User: The target is a Staphylococcus LSM domain protein, possibly just one domain of it: MRIEDAYRKDVIITLLNNEEYEGFVTDYENEFESETGNLVVDIQTDFAVYSFDETEIKSIRLLK

The starting binder is an antibody Fv: VH: QVQLVQSGAEVKKPGSSVKVSCKASGGFFSGDVVSWVRQAPGQGLEYLGYILLRSGATNYNEKFKGRVTITADKSTSTAYMELSSLRSEDTAVYYCARYTPAVSSDGKGAAVWGQGTMVTVSS VL: DVVMTQSPLSLPVTLGQPASISCRSSQSVANGSGTNYLNWFQQRPGQSPRRLIYKASNRASGVPDRFSGSGSGTDFTLKISRVEAEDVGVYYCMQTKQIPYTFGQGTKLEIK

Where is the site?

Model: It covers several target strands, the loop from Thr45 to Ala48, and helical Glu56. All structures and binding effects here are computed, not measured. Numbering is sequential along each chain, with no antibody scheme.

User: Step 1 combines VH V33F, VH Y50V and VL Y37H. VH Val33 touches target Ala48 and Tyr50, while the two binder tyrosines hydrogen-bond to the backbone of target Val49 and Gln44, respectively. Does the modelled complex tighten or loosen?

Model: It loosens greatly, with no reliable predicted pose. Lost hydrogen bonds or crowding could be responsible. The start remains the working design, the best so far.

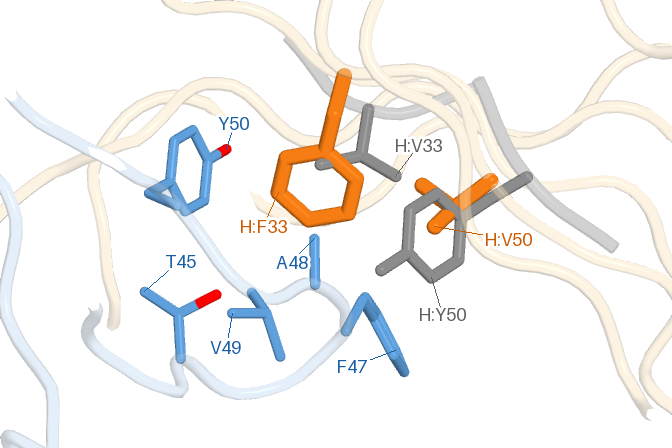
VH V33F and Y50V near target Ala48, Val49 and Tyr50, with old side chains gray, new ones orange and target residues blue. Here and below, any dashes link polar atoms that lie close in one sampled model; some don't hold up in repeat predictions, and the text doesn't count them.

User: Step 2 is VL S33G, in CDR-L1. The serine hydrogen-bonds to target Asp10 and touches Phe24. What is the predicted effect?

Model: None. Glycine only grazes both, suggesting that the serine's contacts are dispensable. The change is not kept.

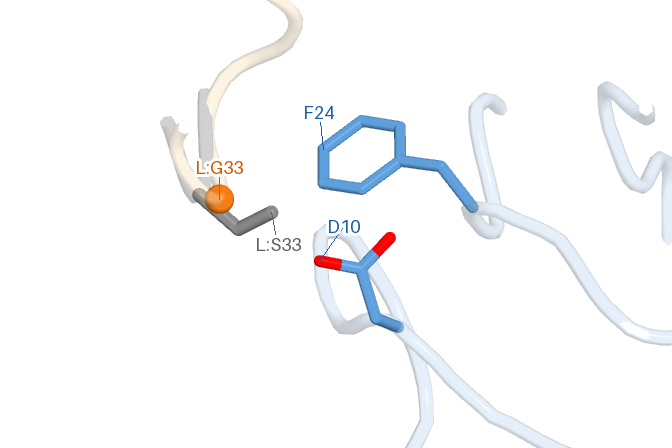
VL S33G beside target Asp10 and Phe24.

User: Step 3 is VL Y101M, in CDR-L3. The tyrosine rests against target Phe47 and hydrogen-bonds to its backbone. What happens to binding?

Model: It is predicted to deteriorate, so tyrosine stays. No dependable pose emerges, perhaps because methionine offers neither the ring nor the hydroxyl.

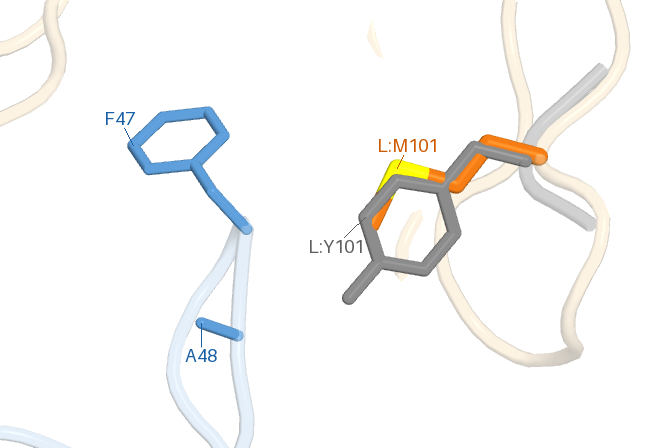
VL Y101M beside target Phe47 and Ala48.

User: Step 4 is VH P101G, in CDR-H3, where proline lies against target Tyr21 and Tyr50. Does the variant retain, exceed or fall short of the working design's binding?

Model: It exceeds it in the model and is kept. The glycine backbone hydrogen-bonds to target Tyr50, and VH Ala102 now meets target Tyr21. Removing the proline ring may let the loop settle closer.

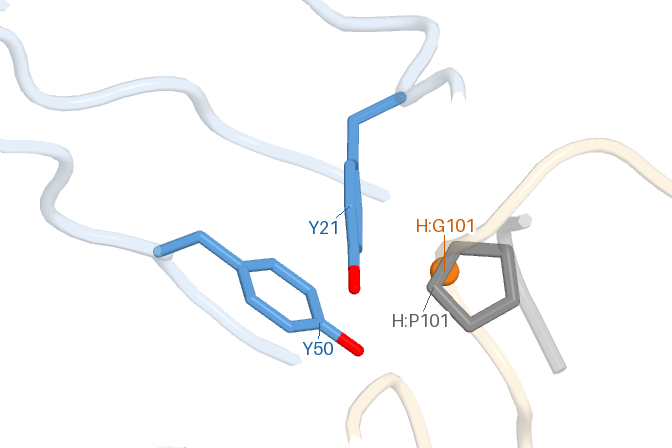
VH P101G beside target Tyr21 and Tyr50.

User: Step 5 combines VH R54V, VL N31A and VL G32I. The arginine touches target Phe52 and forms a salt bridge with Glu56. The asparagine contacts target Phe24, which the glycine skims. Is the modelled complex tighter or looser?

Model: Looser, so the set is dropped. On the target, valine meets Tyr50, alanine keeps Phe24, and isoleucine reaches Arg8 and Phe24. The new packing apparently fails to offset what is lost, though no single change can be blamed.

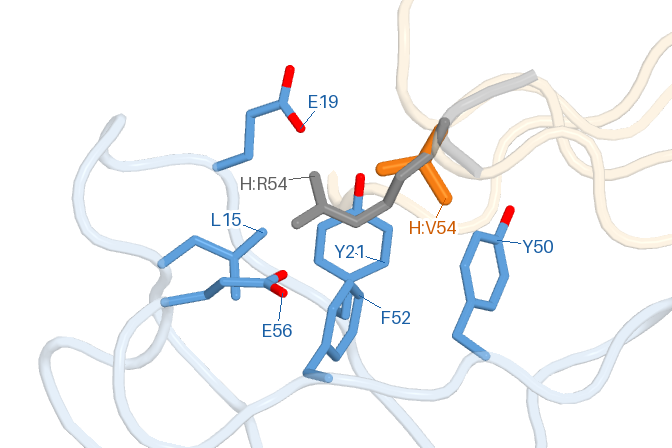
VH R54V near target Tyr50, Phe52 and Glu56.

User: Step 6 is VH Y99R, in CDR-H3. The tyrosine sits against target Asp46 and Phe47. What is the predicted consequence?

Model: Decline. It is a large one, with no trustworthy pose, and tyrosine stays. Despite the nearby aspartate, the space beside target Phe47 may suit a ring better than a flexible, charged chain.

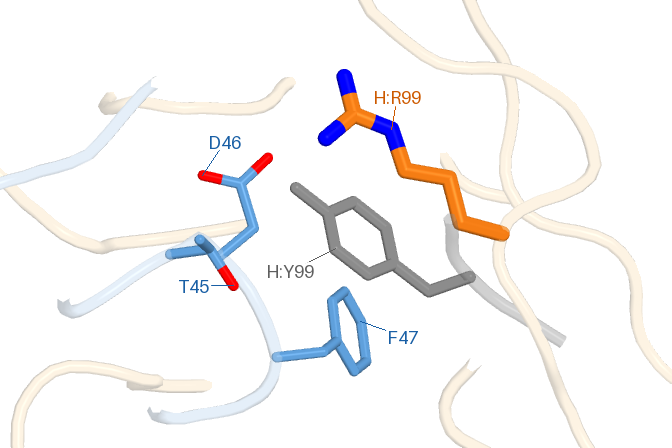
VH Y99R laid onto the earlier design's pose, near target Asp46 and Phe47.

User: Step 7 joins VH Y50W, VH T100N and VL S33D. The tyrosine contacts target Ala48 and the Val49 backbone, the threonine brushes target Tyr50, and the serine contacts target Asp10 and Phe24. How does binding respond?

Model: It is expected to deteriorate sharply, and none is kept. The pose is uncertain, but tryptophan may be too bulky, and aspartate may repel target Asp10.

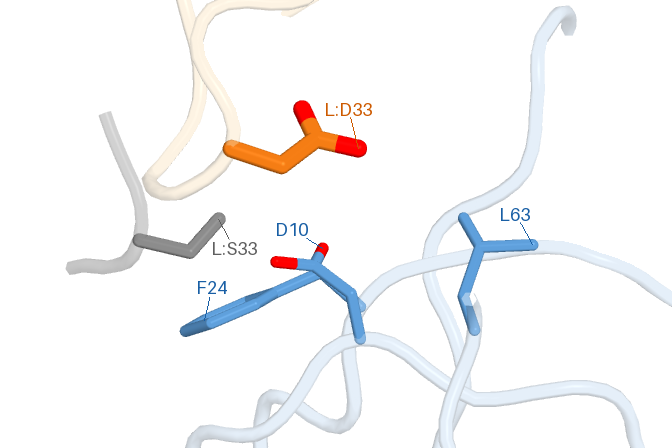
VL S33D near target Asp10 and Phe24.

User: Step 8 is VL Y54W, at a framework tyrosine that grazes target Asp46. Is predicted binding retained, exceeded or reduced?

Model: Retained. Tryptophan also just grazes target Asp46, while VL Lys55 stops packing there. The larger ring seems to add nothing and is not adopted.

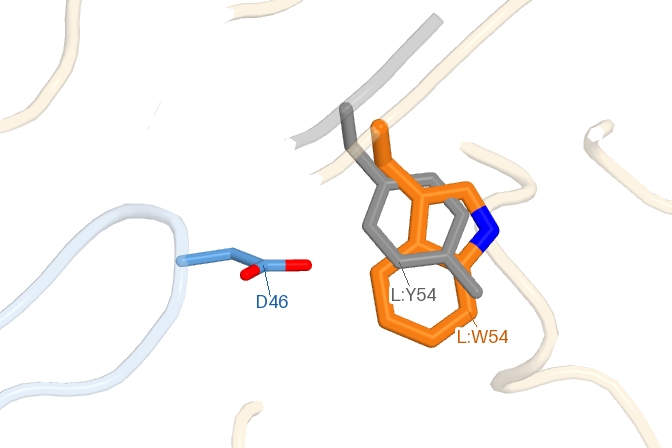
VL Y54W beside target Asp46.

User: Step 9 is VH Y50F, in CDR-H2. The tyrosine touches target Ala48 and hydrogen-bonds to the Val49 backbone. Does this tighten or loosen the modelled complex?

Model: It loosens it, so tyrosine stays. Phenylalanine keeps the target Ala48 contact but loses the hydrogen bond. Other contacts go too, including that of VH Ser30 with target Glu19. Since only a hydroxyl is removed, that group probably helps position the binder.

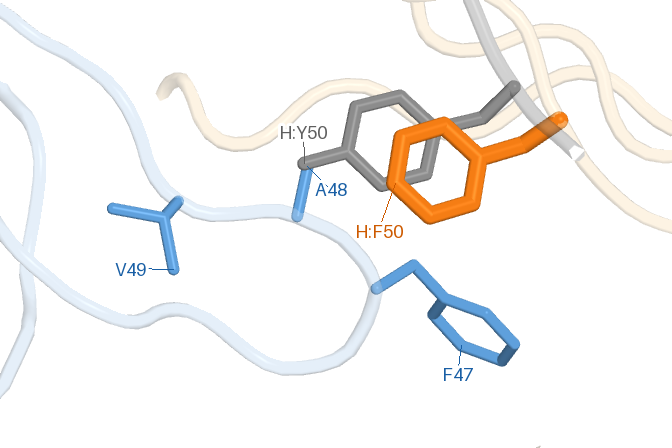
VH Y50F beside target Phe47, Ala48 and Val49.

User: Step 10 pairs VH G31L with VL S33K. The glycine's backbone hydrogen-bonds to target Tyr50, and the serine contacts target Asp10 and Phe24. Which word describes the predicted effect?

Model: Decline. It is steep, leaves no credible pose, and both are discarded. Leucine may crowd a close backbone approach, though lysine's share cannot be separated.

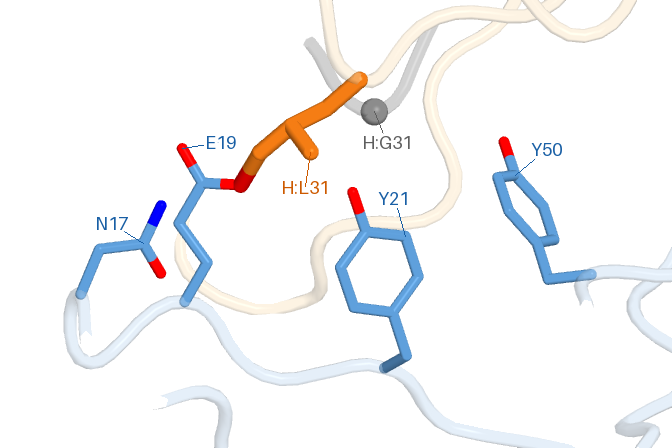
VH G31L near target Glu19, Tyr21 and Tyr50.

User: Step 11 pairs VH R54M with VH Y99H. The arginine engages target Phe52 and Glu56, and the tyrosine target Asp46 and Phe47. What happens to binding?

Model: It is predicted to stay level, and the working design stands. Methionine lies against target Tyr21, Tyr50 and Phe52, while histidine keeps a ring on Phe47. Hydrophobic packing may make up for the salt bridge, although the two changes could mask each other.

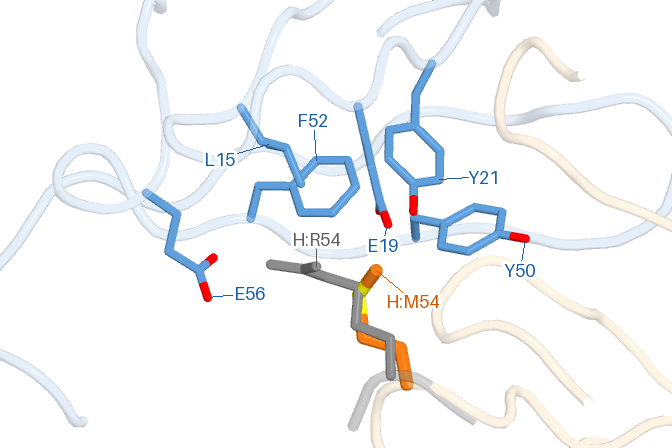
VH R54M near target Tyr21, Tyr50, Phe52 and Glu56.

User: Step 12 makes A57K, A102P and V103I in VH. VH Ala57 has no lasting contact, VH Ala102 touches target Tyr21, and VH Val103 meets target Glu20 through packing and a hydrogen bond between backbones. Does this match, exceed or fall short of the working design?

Model: It exceeds it in predicted binding, and all three are kept. Lysine skims target Ser51, proline covers target Glu19 and Tyr21, and isoleucine keeps both Glu20 contacts while reaching target Glu22. VH Gly101 loses its hydrogen bond. Broader packing and a stiffer loop may explain the gain, but no change is isolated.

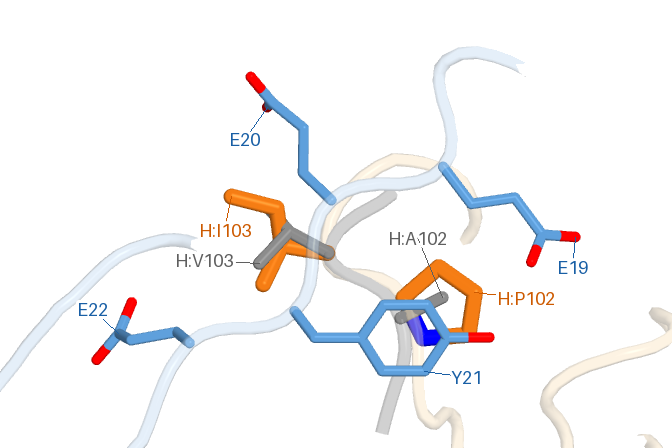
VH V103I and A102P beside target Glu19, Glu20, Tyr21 and Glu22.

User: Step 13 combines VH Y99R, VL T35S and VL Y37F. VH Tyr99 touches target Phe47, VL Thr35 grazes target Asp10, and VL Tyr37 contacts target Gln44 and hydrogen-bonds to its backbone. Does the computed complex tighten or loosen?

Model: It loosens greatly, with no reliable pose, and the set is dropped. VH Y99R could suffice, given step 6, so the cost of the VL changes is unknown.

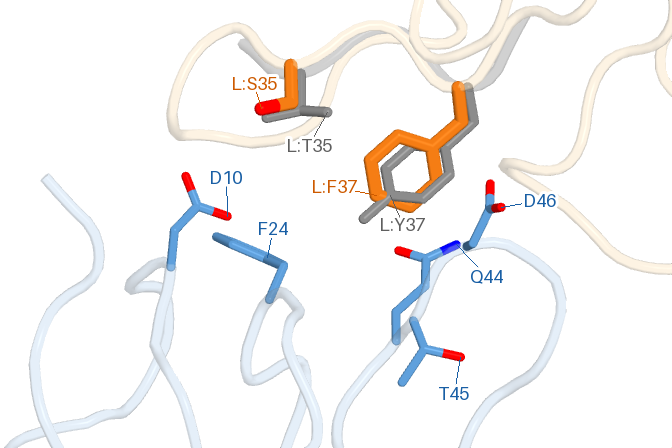
VL Y37F and T35S laid onto the earlier design's pose, near target Asp10 and Gln44.

User: Step 14 is VH L53P, at a CDR-H2 leucine without persistent target contact. What is the predicted consequence?

Model: None. Proline makes no lasting contact either and is not kept. Neighbouring VH Arg54 lets go of target Phe52 and Glu56, suggesting that those contacts are not essential.

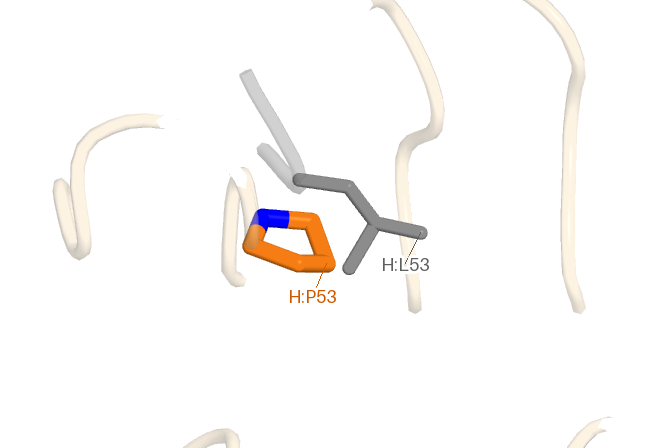
VH L53P, with no target residue close enough to draw.

User: Step 15 pairs VH S55D with VL T96N. The serine has no regular target partner, while the threonine hydrogen-bonds to the backbone of target Asp46 and touches Phe47. What becomes of binding?

Model: It is predicted to improve, and both are kept. Asparagine hydrogen-bonds to the backbone of both target Asp46 and Phe47, while the new aspartate finds no stable partner. VH Val33 and VH Ser35 gain contact with target Phe47 as VL Met94 loses it, and VH Arg54 reaches target Tyr50. The amide may seat the target loop better, though an indirect effect of VH S55D remains possible.

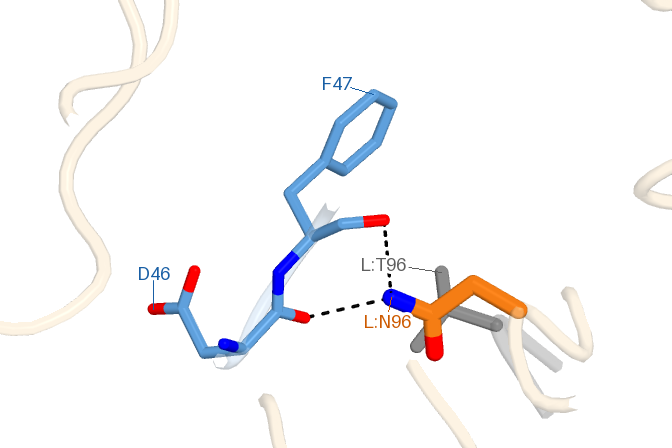
VL T96N beside target Asp46 and Phe47.

User: Which design is best overall?

Model: The one carrying VH S55D, A57K, P101G, A102P and V103I with VL T96N. It is predicted to bind far better than the start, with a confidently modelled interface in which VH Gly101 again hydrogen-bonds to target Tyr50.

Its sequence is: VH: QVQLVQSGAEVKKPGSSVKVSCKASGGFFSGDVVSWVRQAPGQGLEYLGYILLRDGKTNYNEKFKGRVTITADKSTSTAYMELSSLRSEDTAVYYCARYTGPISSDGKGAAVWGQGTMVTVSS VL: DVVMTQSPLSLPVTLGQPASISCRSSQSVANGSGTNYLNWFQQRPGQSPRRLIYKASNRASGVPDRFSGSGSGTDFTLKISRVEAEDVGVYYCMQNKQIPYTFGQGTKLEIK

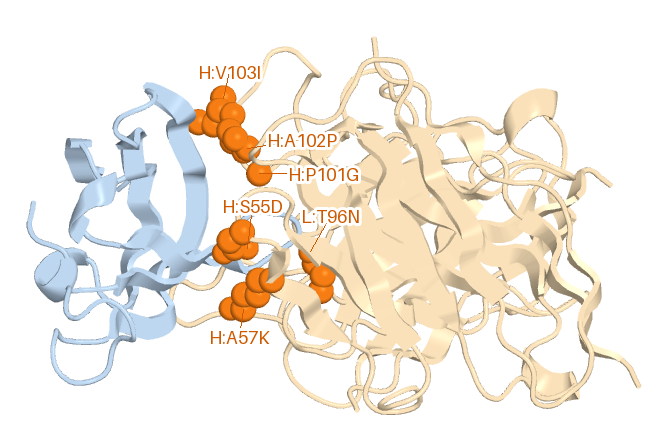
The whole final complex, with the target pale blue, the binder pale orange and side chains that differ from the start as orange spheres.

User: What does this target want from a binder?

Model: The predictions favor rings around target Phe47, from VH Tyr99 and VL Tyr101, and polar groups that reach the nearby target backbone. The hydroxyl of VH Tyr50 has the clearest support, and VL Tyr37, VL Asn96 and VL Tyr101 make similar bonds.

Beside target Tyr50, they favor glycine at VH 101 and perhaps VH 31. The nonpolar VH Pro102 and VH Ile103, favored as part of a group, cover target Glu19 to Glu22. The contacts of VL Ser33 and the salt bridge of VH Arg54 appear more negotiable.

The predictions argue against arginine at VH 99, methionine at VL 101 and removing the hydroxyl at VH 50. Extra bulk at VH 31 or VH 33 and charge at VL 33 are also suspect, but only on evidence from combined changes.